A phenylalanine on one of the target's strands sits at the heart of this site, flanked by a proline, a cysteine and several basic residues. The target is a DUF2147 domain-containing protein from Caulobacter, and its partner was a 78-residue minibinder. Every structure and binding effect here was computed, and none was measured.

Target sequence: MIAGLALVAGLASSATATSEDVKGLWRTPTDGGSLVRLAPCGDGICGRIVNSPRLRIAPDQKDVHNRDVALRGRALRDLTFMKVRSTGPGTWGDGWVYNPEDGGTYKGVMELKPDGTLRLTGCIVRPFCKTQIWRRAQAD

Starting binder: GFQFDLDDLSVEEIHDLFRAFFKRQFSGFGDEDDEDYEFNPSDYKSKEDLKRRFSASPEKQRVYQAIKDFRKELKAQQ

A model of the two together, with the target as the first chain:
Amino acid sequence: MIAGLALVAGLASSATATSEDVKGLWRTPTDGGSLVRLAPCGDGICGRIVNSPRLRIAPDQKDVHNRDVALRGRALRDLTFMKVRSTGPGTWGDGWVYNPEDGGTYKGVMELKPDGTLRLTGCIVRPFCKTQIWRRAQAD
Amino acid sequence: GFQFDLDDLSVEEIHDLFRAFFKRQFSGFGDEDDEDYEFNPSDYKSKEDLKRRFSASPEKQRVYQAIKDFRKELKAQQ
Repeated sequence: MIAGLALVAGLASSATATSEDVKGLWRTPTDGGSLVRLAPCGDGICGRIVNSPRLRIAPDQKDVHNRDVALRGRALRDLTFMKVRSTGPGTWGDGWVYNPEDGGTYKGVMELKPDGTLRLTGCIVRPFCKTQIWRRAQAD
Repeated sequence: GFQFDLDDLSVEEIHDLFRAFFKRQFSGFGDEDDEDYEFNPSDYKSKEDLKRRFSASPEKQRVYQAIKDFRKELKAQQ
């Protein structure tokens, strides 16, 4: 048996499809666009709110619709609203996405597409899901 | 048991109610066009098809109940 497997492993390196590859700023397709920051965390990705149409109007907005009364005083700015685990090259899932509008948490799945965009899908329970396409962004 | 009690609405009115609910429910993900939703109410042409869809699990039954509560909220705003 020769070292041919090492050559294949090198070409299939997970470095091109890891959580490091999606680190940075992304724009969501909401009204006026929200700006979120993704970073590696644990064996996956965390997302934080950097800006949004609502934060541009009220920069000190709190998480007032949270279903847990004890959490309603927390700021929306810089809130970790998403955490997903790596499930393969360029894919993440087995995680959650929090929606400050209704205070609910949904099942989250994310995929880095070959064109460099991110597909985020949030589900109540299949098939009650919505998908967004996120694009890389610059700081506001 | 599960009760589908929107029989006072036409199928089209139920489709509109469901679309409004899911648009509100996913507002944190944006309010882009309808093709971003996996579930399309218009694929279910009868109330029996919708009943079958929402009765399939306790989780789906809870979604149906949330839609009914949403309808009550809309009526209270009138």

Three binder helices gathered around the target's F128, while a long binder loop formed backbone hydrogen bonds with the target's P127, C129 and T131. Each step altered the baseline, meaning the best design so far, and was judged against it.

The first step was D31N/E38L. In the binder's loop, D31 had no lasting contact, while E38 lay against the target's R126, P127 and C129, with a salt bridge to R126 and a backbone bond to C129. Taken together, the changes appeared to disfavor predicted binding heavily and were dropped. No reliable pose emerged. Losing the salt bridge is a plausible cause, though D31N may have contributed.

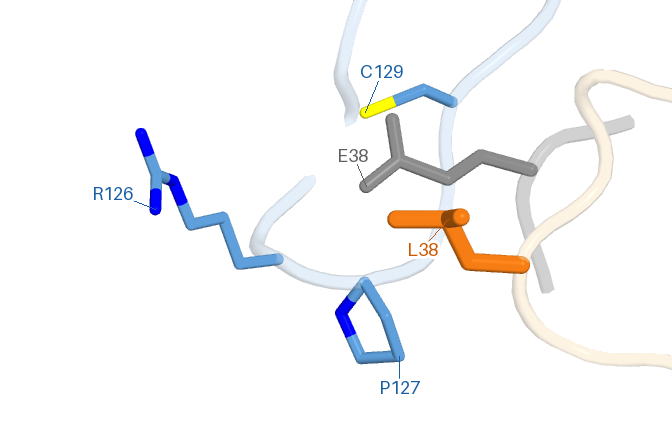
E38L beside target R126, P127 and C129, with the old side chain gray, the new one orange and target residues blue. Only one of the repeated predictions is pictured each time, with dashes for its possible hydrogen bonds; a bond that most other predictions lack is treated as absent in the text.

Consider next Y37F/F39K, in the same loop. Y37 leaned on the target's K130, and F39 touched P127 and F128 while bonding to the P127 backbone. Predicted binding worsened sharply, so the baseline stayed. The variant could not be placed with confidence, perhaps because lysine brought a charge to a nonpolar patch.

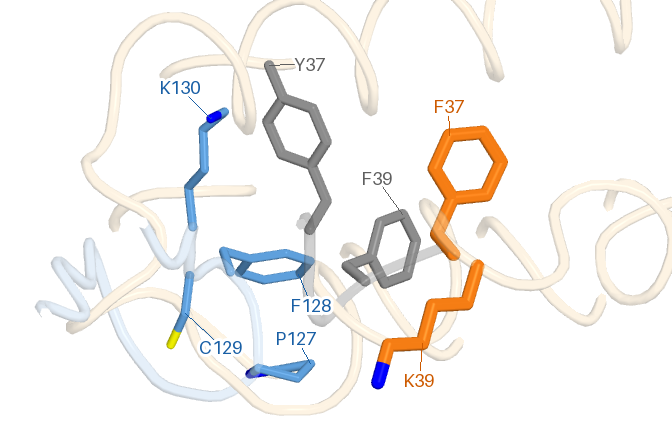
Y37F/F39K laid onto the earlier pose, with target P127, F128, C129 and K130.

F22V/F26E changed the binder's first helix, where both rings touched the target's F128 and F26 also reached I124, C129 and K130. The pair made modelled binding much weaker and was discarded. There was no trustworthy pose to inspect, but trading two rings for a small branch and an acid probably removed too much hydrophobic packing.

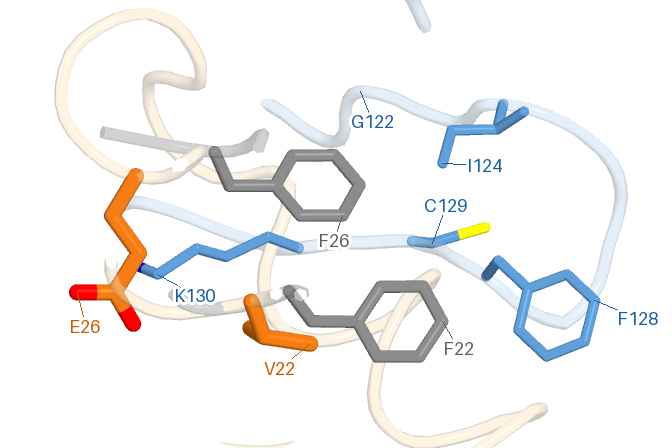
F22V/F26E overlaid on the earlier pose, near target I124, F128, C129 and K130.

Then came F22L, replacing just one of those rings against the target's F128. Predicted affinity improved, and this became the baseline. L22 still touched F128, while the backbone hydrogen bond from binder F29 moved from target Q132 to K130. Leucine may have fitted more comfortably while keeping the contact nonpolar.

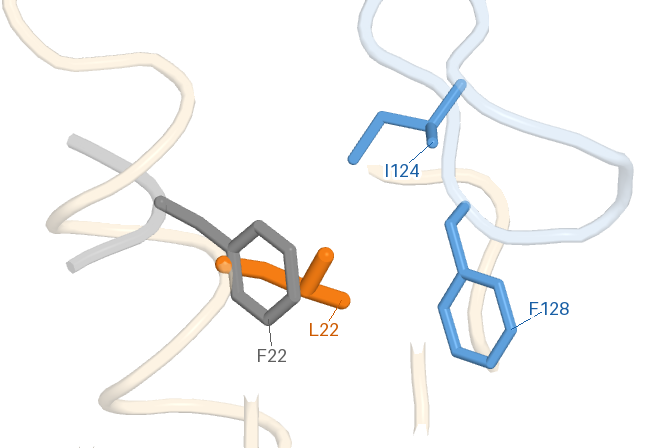
F22L beside target I124 and F128.

F26W/E38Y altered the binder ring that now spanned target Y106, G122, I124 and F128 through K130, along with the acid paired with R126. As a pair, the changes appeared strongly unfavorable for computed binding and were left behind. No dependable pose resulted. Crowding by tryptophan, loss of the salt bridge or both could be responsible.

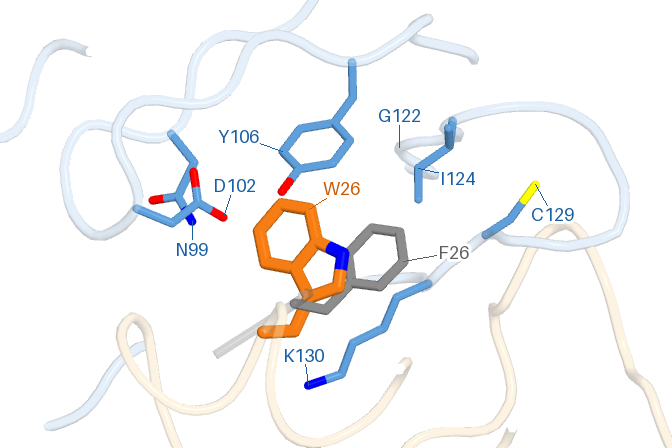
F26W laid onto the earlier pose, among target Y106, G122, I124 and K130.

Take D36Y, at a loop residue that touched the target's K130 and bonded to the T131 backbone. It worsened predicted binding greatly and was not kept. Y36 retained the bond but rested on T131. Nearby, binder F29 left G122 for Y106, and the loop's bonds to K130 were reshuffled, suggesting that the bulky ring disturbed the loop's fit.

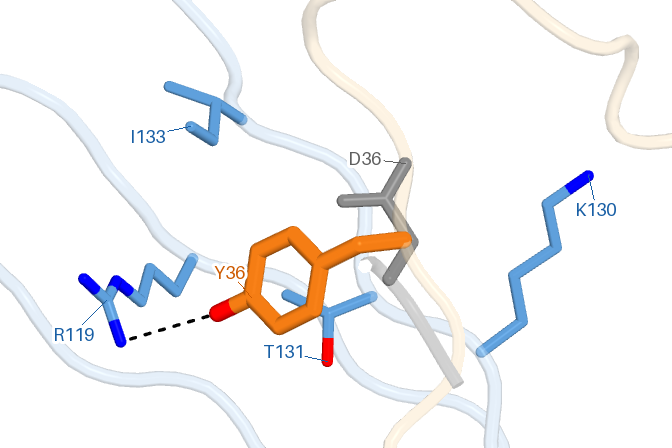
D36Y with target R119, K130, T131 and I133.

D31G removed the side chain of a loop residue that had a backbone hydrogen bond to the target's K130. It made expected binding weaker, so D31 stayed. Glycine kept that bond, while binder F29 switched its own from K130 back to Q132. The contacts explain little here, though a floppier loop may cost more to hold in place.

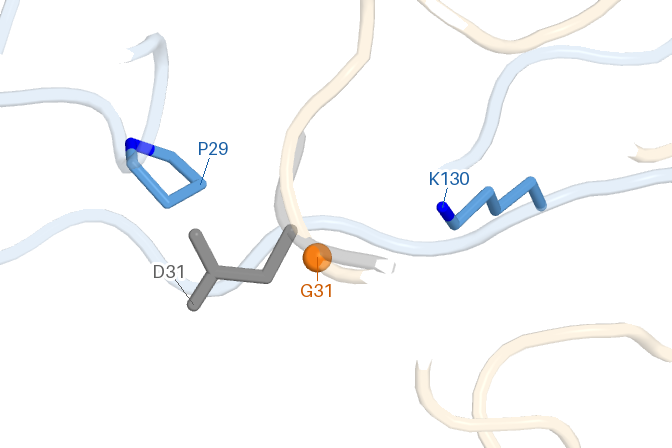
D31G near target P29 and K130.

Next was Y37R/E59D. Y37 lay against the target's K130, while E59, in the binder's third helix, touched V125 and formed a salt bridge with K107. Predicted affinity fell steeply, and the baseline held. With no credible pose, the reason is uncertain: arginine might repel K130, and the shorter aspartate might struggle to reach K107.

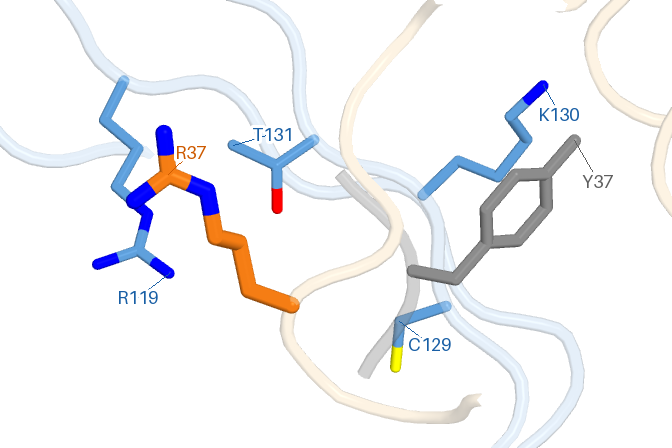
Y37R with target R119, C129, K130 and T131.

F18I/F29W combined a first-helix position lacking steady contact with a loop ring that met the target's N99, G122, K130 and Q132. Together they appeared to favor modelled binding, and both were carried forward. W29 added V97, Y106, L120 and T121, and its backbone bond moved from K130 to Q132. Binder G28 and Y37 gained hydrogen bonds to N99 and K130, respectively. I18 still had no steady contact, so fuller packing by tryptophan is the likelier explanation, although neither change was tested alone.

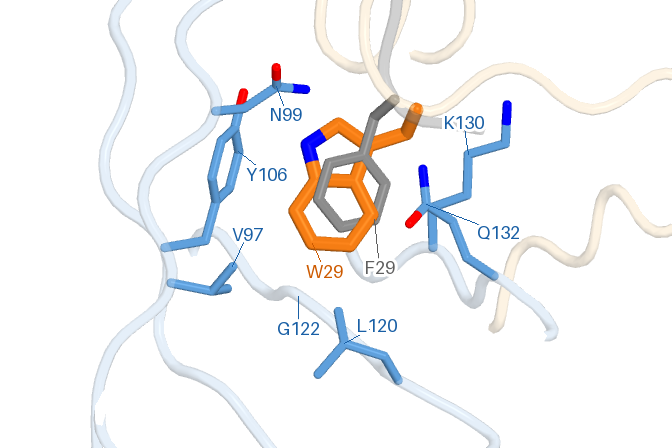
F29W among target V97, N99, Y106, L120, G122, K130 and Q132.

Consider F54V, which shrank a second-helix residue resting on the target's F128. It tended to leave predicted binding alone and was not adopted. V54 lost touch with the target, and binder F39 lost its packing too. New contacts may have compensated: binder Q25 bonded to Y106, K60 met V125 and V63 met I124.

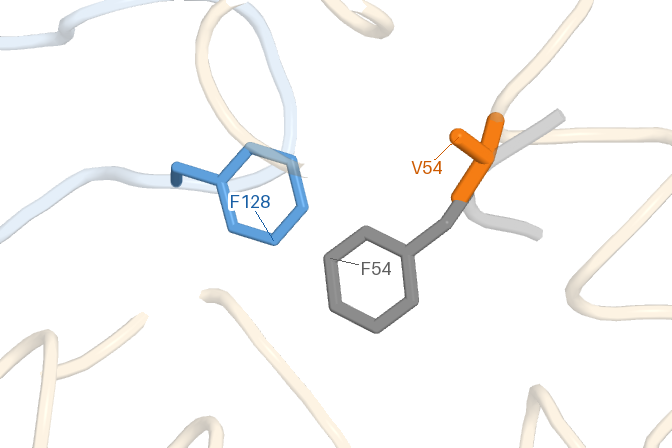
F54V beside target F128.

Y37M replaced the loop tyrosine that both touched and hydrogen-bonded to the target's K130. It made little difference to computed binding, and tyrosine stayed. Methionine lost the hydrogen bond but still lay against K130, so nonpolar contact with the lysine may be enough here.

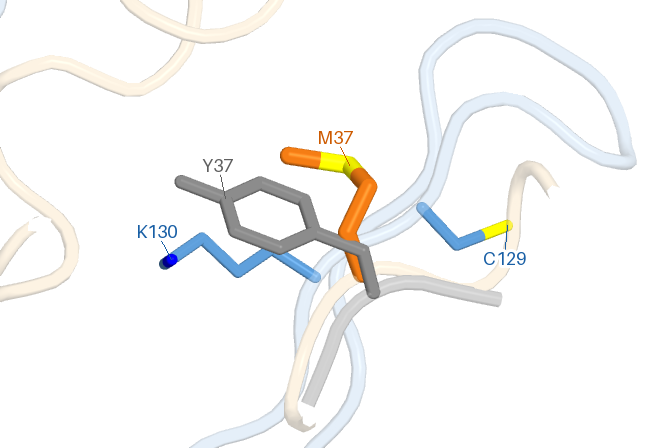
Y37M next to target C129 and K130.

R53L followed, at a second-helix arginine that only grazed the target's P127. Predicted affinity rose, and the change joined the baseline. L53 nestled against P127 and F128, where binder F39 gave up its packing, while Q25 gained a hydrogen bond to target Y106 and K60 reached V125. Leucine probably suits the proline and phenylalanine better than a charged side chain does.

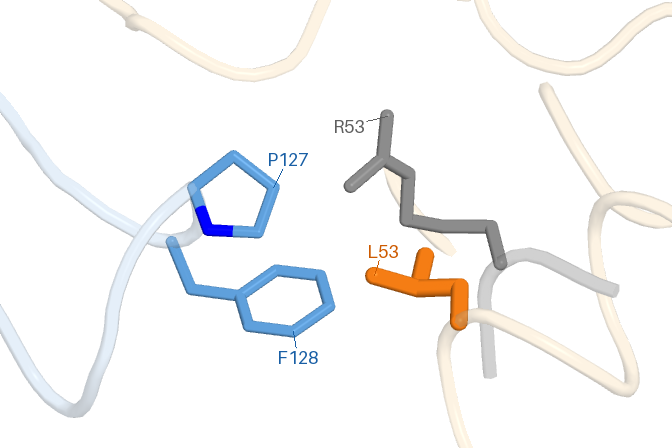
R53L with target P127 and F128.

In F39V/E59R, the old phenylalanine held only its backbone bond to the target's P127, and the glutamate paired with K107 and touched V125. Taken jointly, the changes appeared to disfavor predicted binding and were set aside. V39 kept the bond and touched P127 and F128, whereas R59 stayed on V125 but put a positive charge near K107. Repulsion in place of a salt bridge seems the likelier culprit.

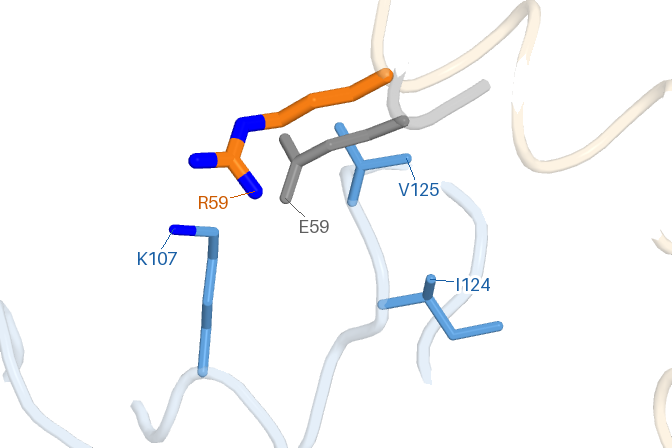
E59R near target K107, I124 and V125.

Now take F21E/D36S. F21, in the first helix, just brushed the target's I124, and D36 bonded to the T131 backbone. The pair worsened modelled binding and was dropped. S36 kept its backbone bond and added a hydrogen bond to K130, while E21 found no lasting partner. These contacts do not account for the decline, though F21 may have supported the binder's own fold.

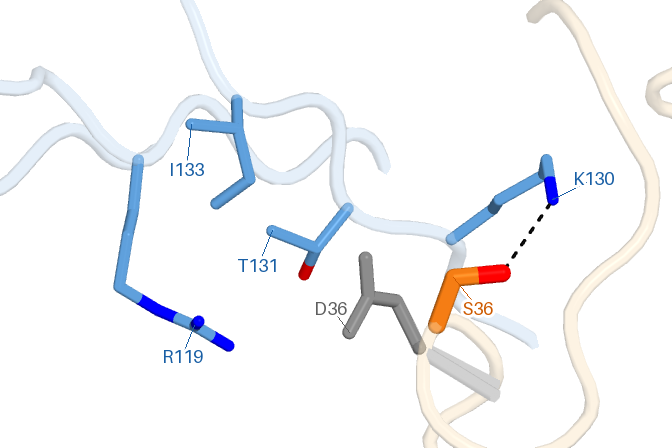
D36S beside target R119, K130, T131 and I133.

F26S put a small polar residue in place of the ring touching the target's Y106, G122, I124 and F128 through K130. It made predicted binding far weaker, so F26 remained. The binder shifted, serine contacted only K130, and binder W29 lost Y106. A new hydrogen bond from serine to K130 apparently could not replace the ring's broad packing.

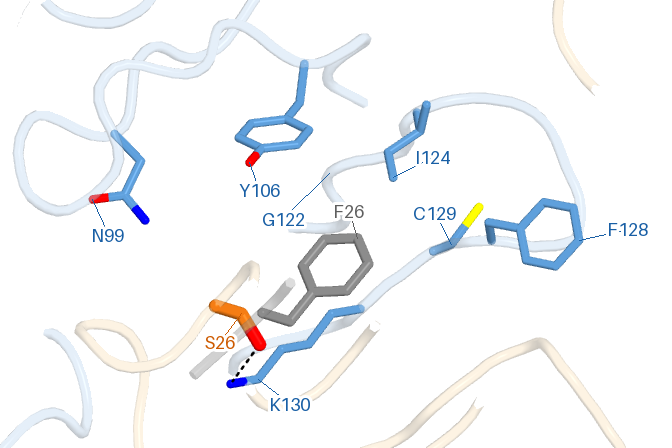
F26S among target Y106, G122, I124, F128, C129 and K130.

Then came Q25L/D36K. Q25, in the first helix, bonded to the target's Y106 and touched I124, while D36 held the T131 backbone. Expected affinity was roughly maintained, and the baseline stood. L25 rested on Y106 and I124, and K36 kept the backbone bond while lying along K130, T131 and I133. Binder E32 gained a salt bridge to K130 but F26 lost I124, so gains and losses may have cancelled.

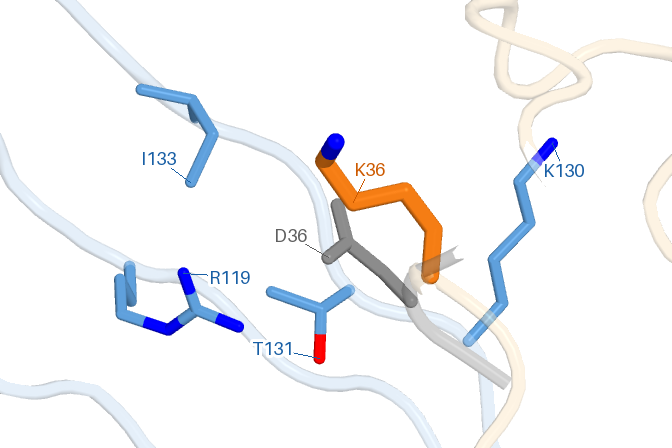
D36K alongside target R119, K130, T131 and I133.

E38K/V63E reversed the charge paired with the target's R126 and placed an acid where a third-helix valine touched F128. In combination, they appeared to disfavor computed binding and were not kept. K38 retained the C129 backbone bond but lost R126 and P127 and sat near the target's positive R119. E63 touched I124 instead of F128. Either charge repulsion or an acid on a nonpolar surface could explain the result.

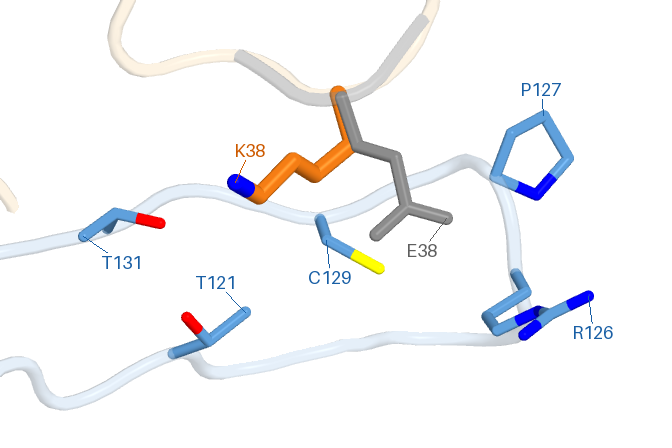
E38K with target R126, P127, C129 and T131.

Consider D36G, at the loop residue whose only contact was its backbone bond to the target's T131. It left predicted binding about where it was, and the baseline was unchanged. Glycine preserved that bond, although binder Y37 lost its hydrogen bond to K130. This position seems to work mainly through its backbone, even if tyrosine was poorly tolerated.

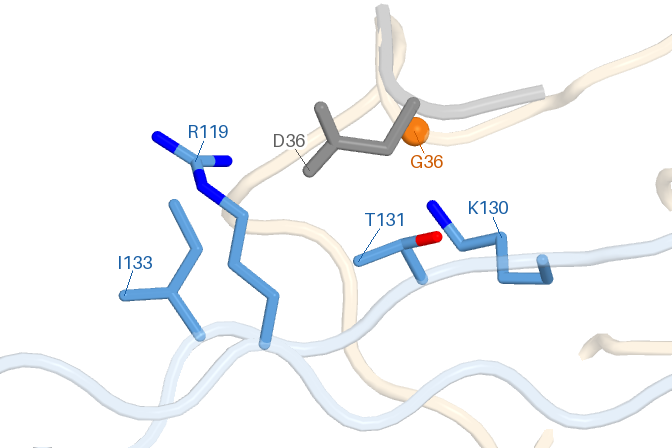
D36G near target R119, K130, T131 and I133.

The best design of the series carried F18I/F22L/F29W/R53L. Its predicted binding was far better than that of the start, and its interface was modelled with confidence.

Final binder: GFQFDLDDLSVEEIHDLIRAFLKRQFSGWGDEDDEDYEFNPSDYKSKEDLKRLFSASPEKQRVYQAIKDFRKELKAQQ

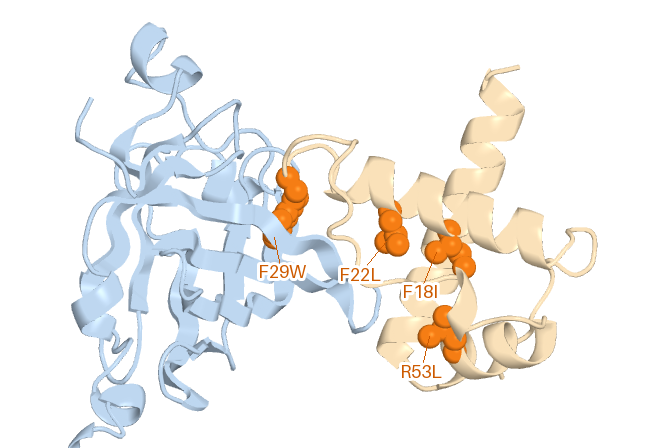
The final complex, with the target pale blue, the binder pale orange and side chains that differ from the start as orange spheres.

For this target, the predictions favor a nonpolar collar around its F128, with leucines at binder positions 22 and 53, supported by V63 and the more replaceable F54. They favor phenylalanine at binder position 26, where every variant tried fared far worse, though only serine was tested alone. They also favor tryptophan at position 29, reaching the target's Y106, L120 and Q132, with the caveat that it arrived alongside F18I.

Along the loop, the favored designs bond the backbones of binder residues 36, 38 and 39 to the target's T131, C129 and P127, and rest tyrosine or methionine at position 37 on K130. They keep binder E38 and E59 opposite the target's R126 and K107, although the evidence for both comes from paired changes. The predictions argue against tyrosine at binder position 36 and glycine at 31 and, more tentatively, against positive charges at 38 and 59 or charged side chains pressed onto the target's F128.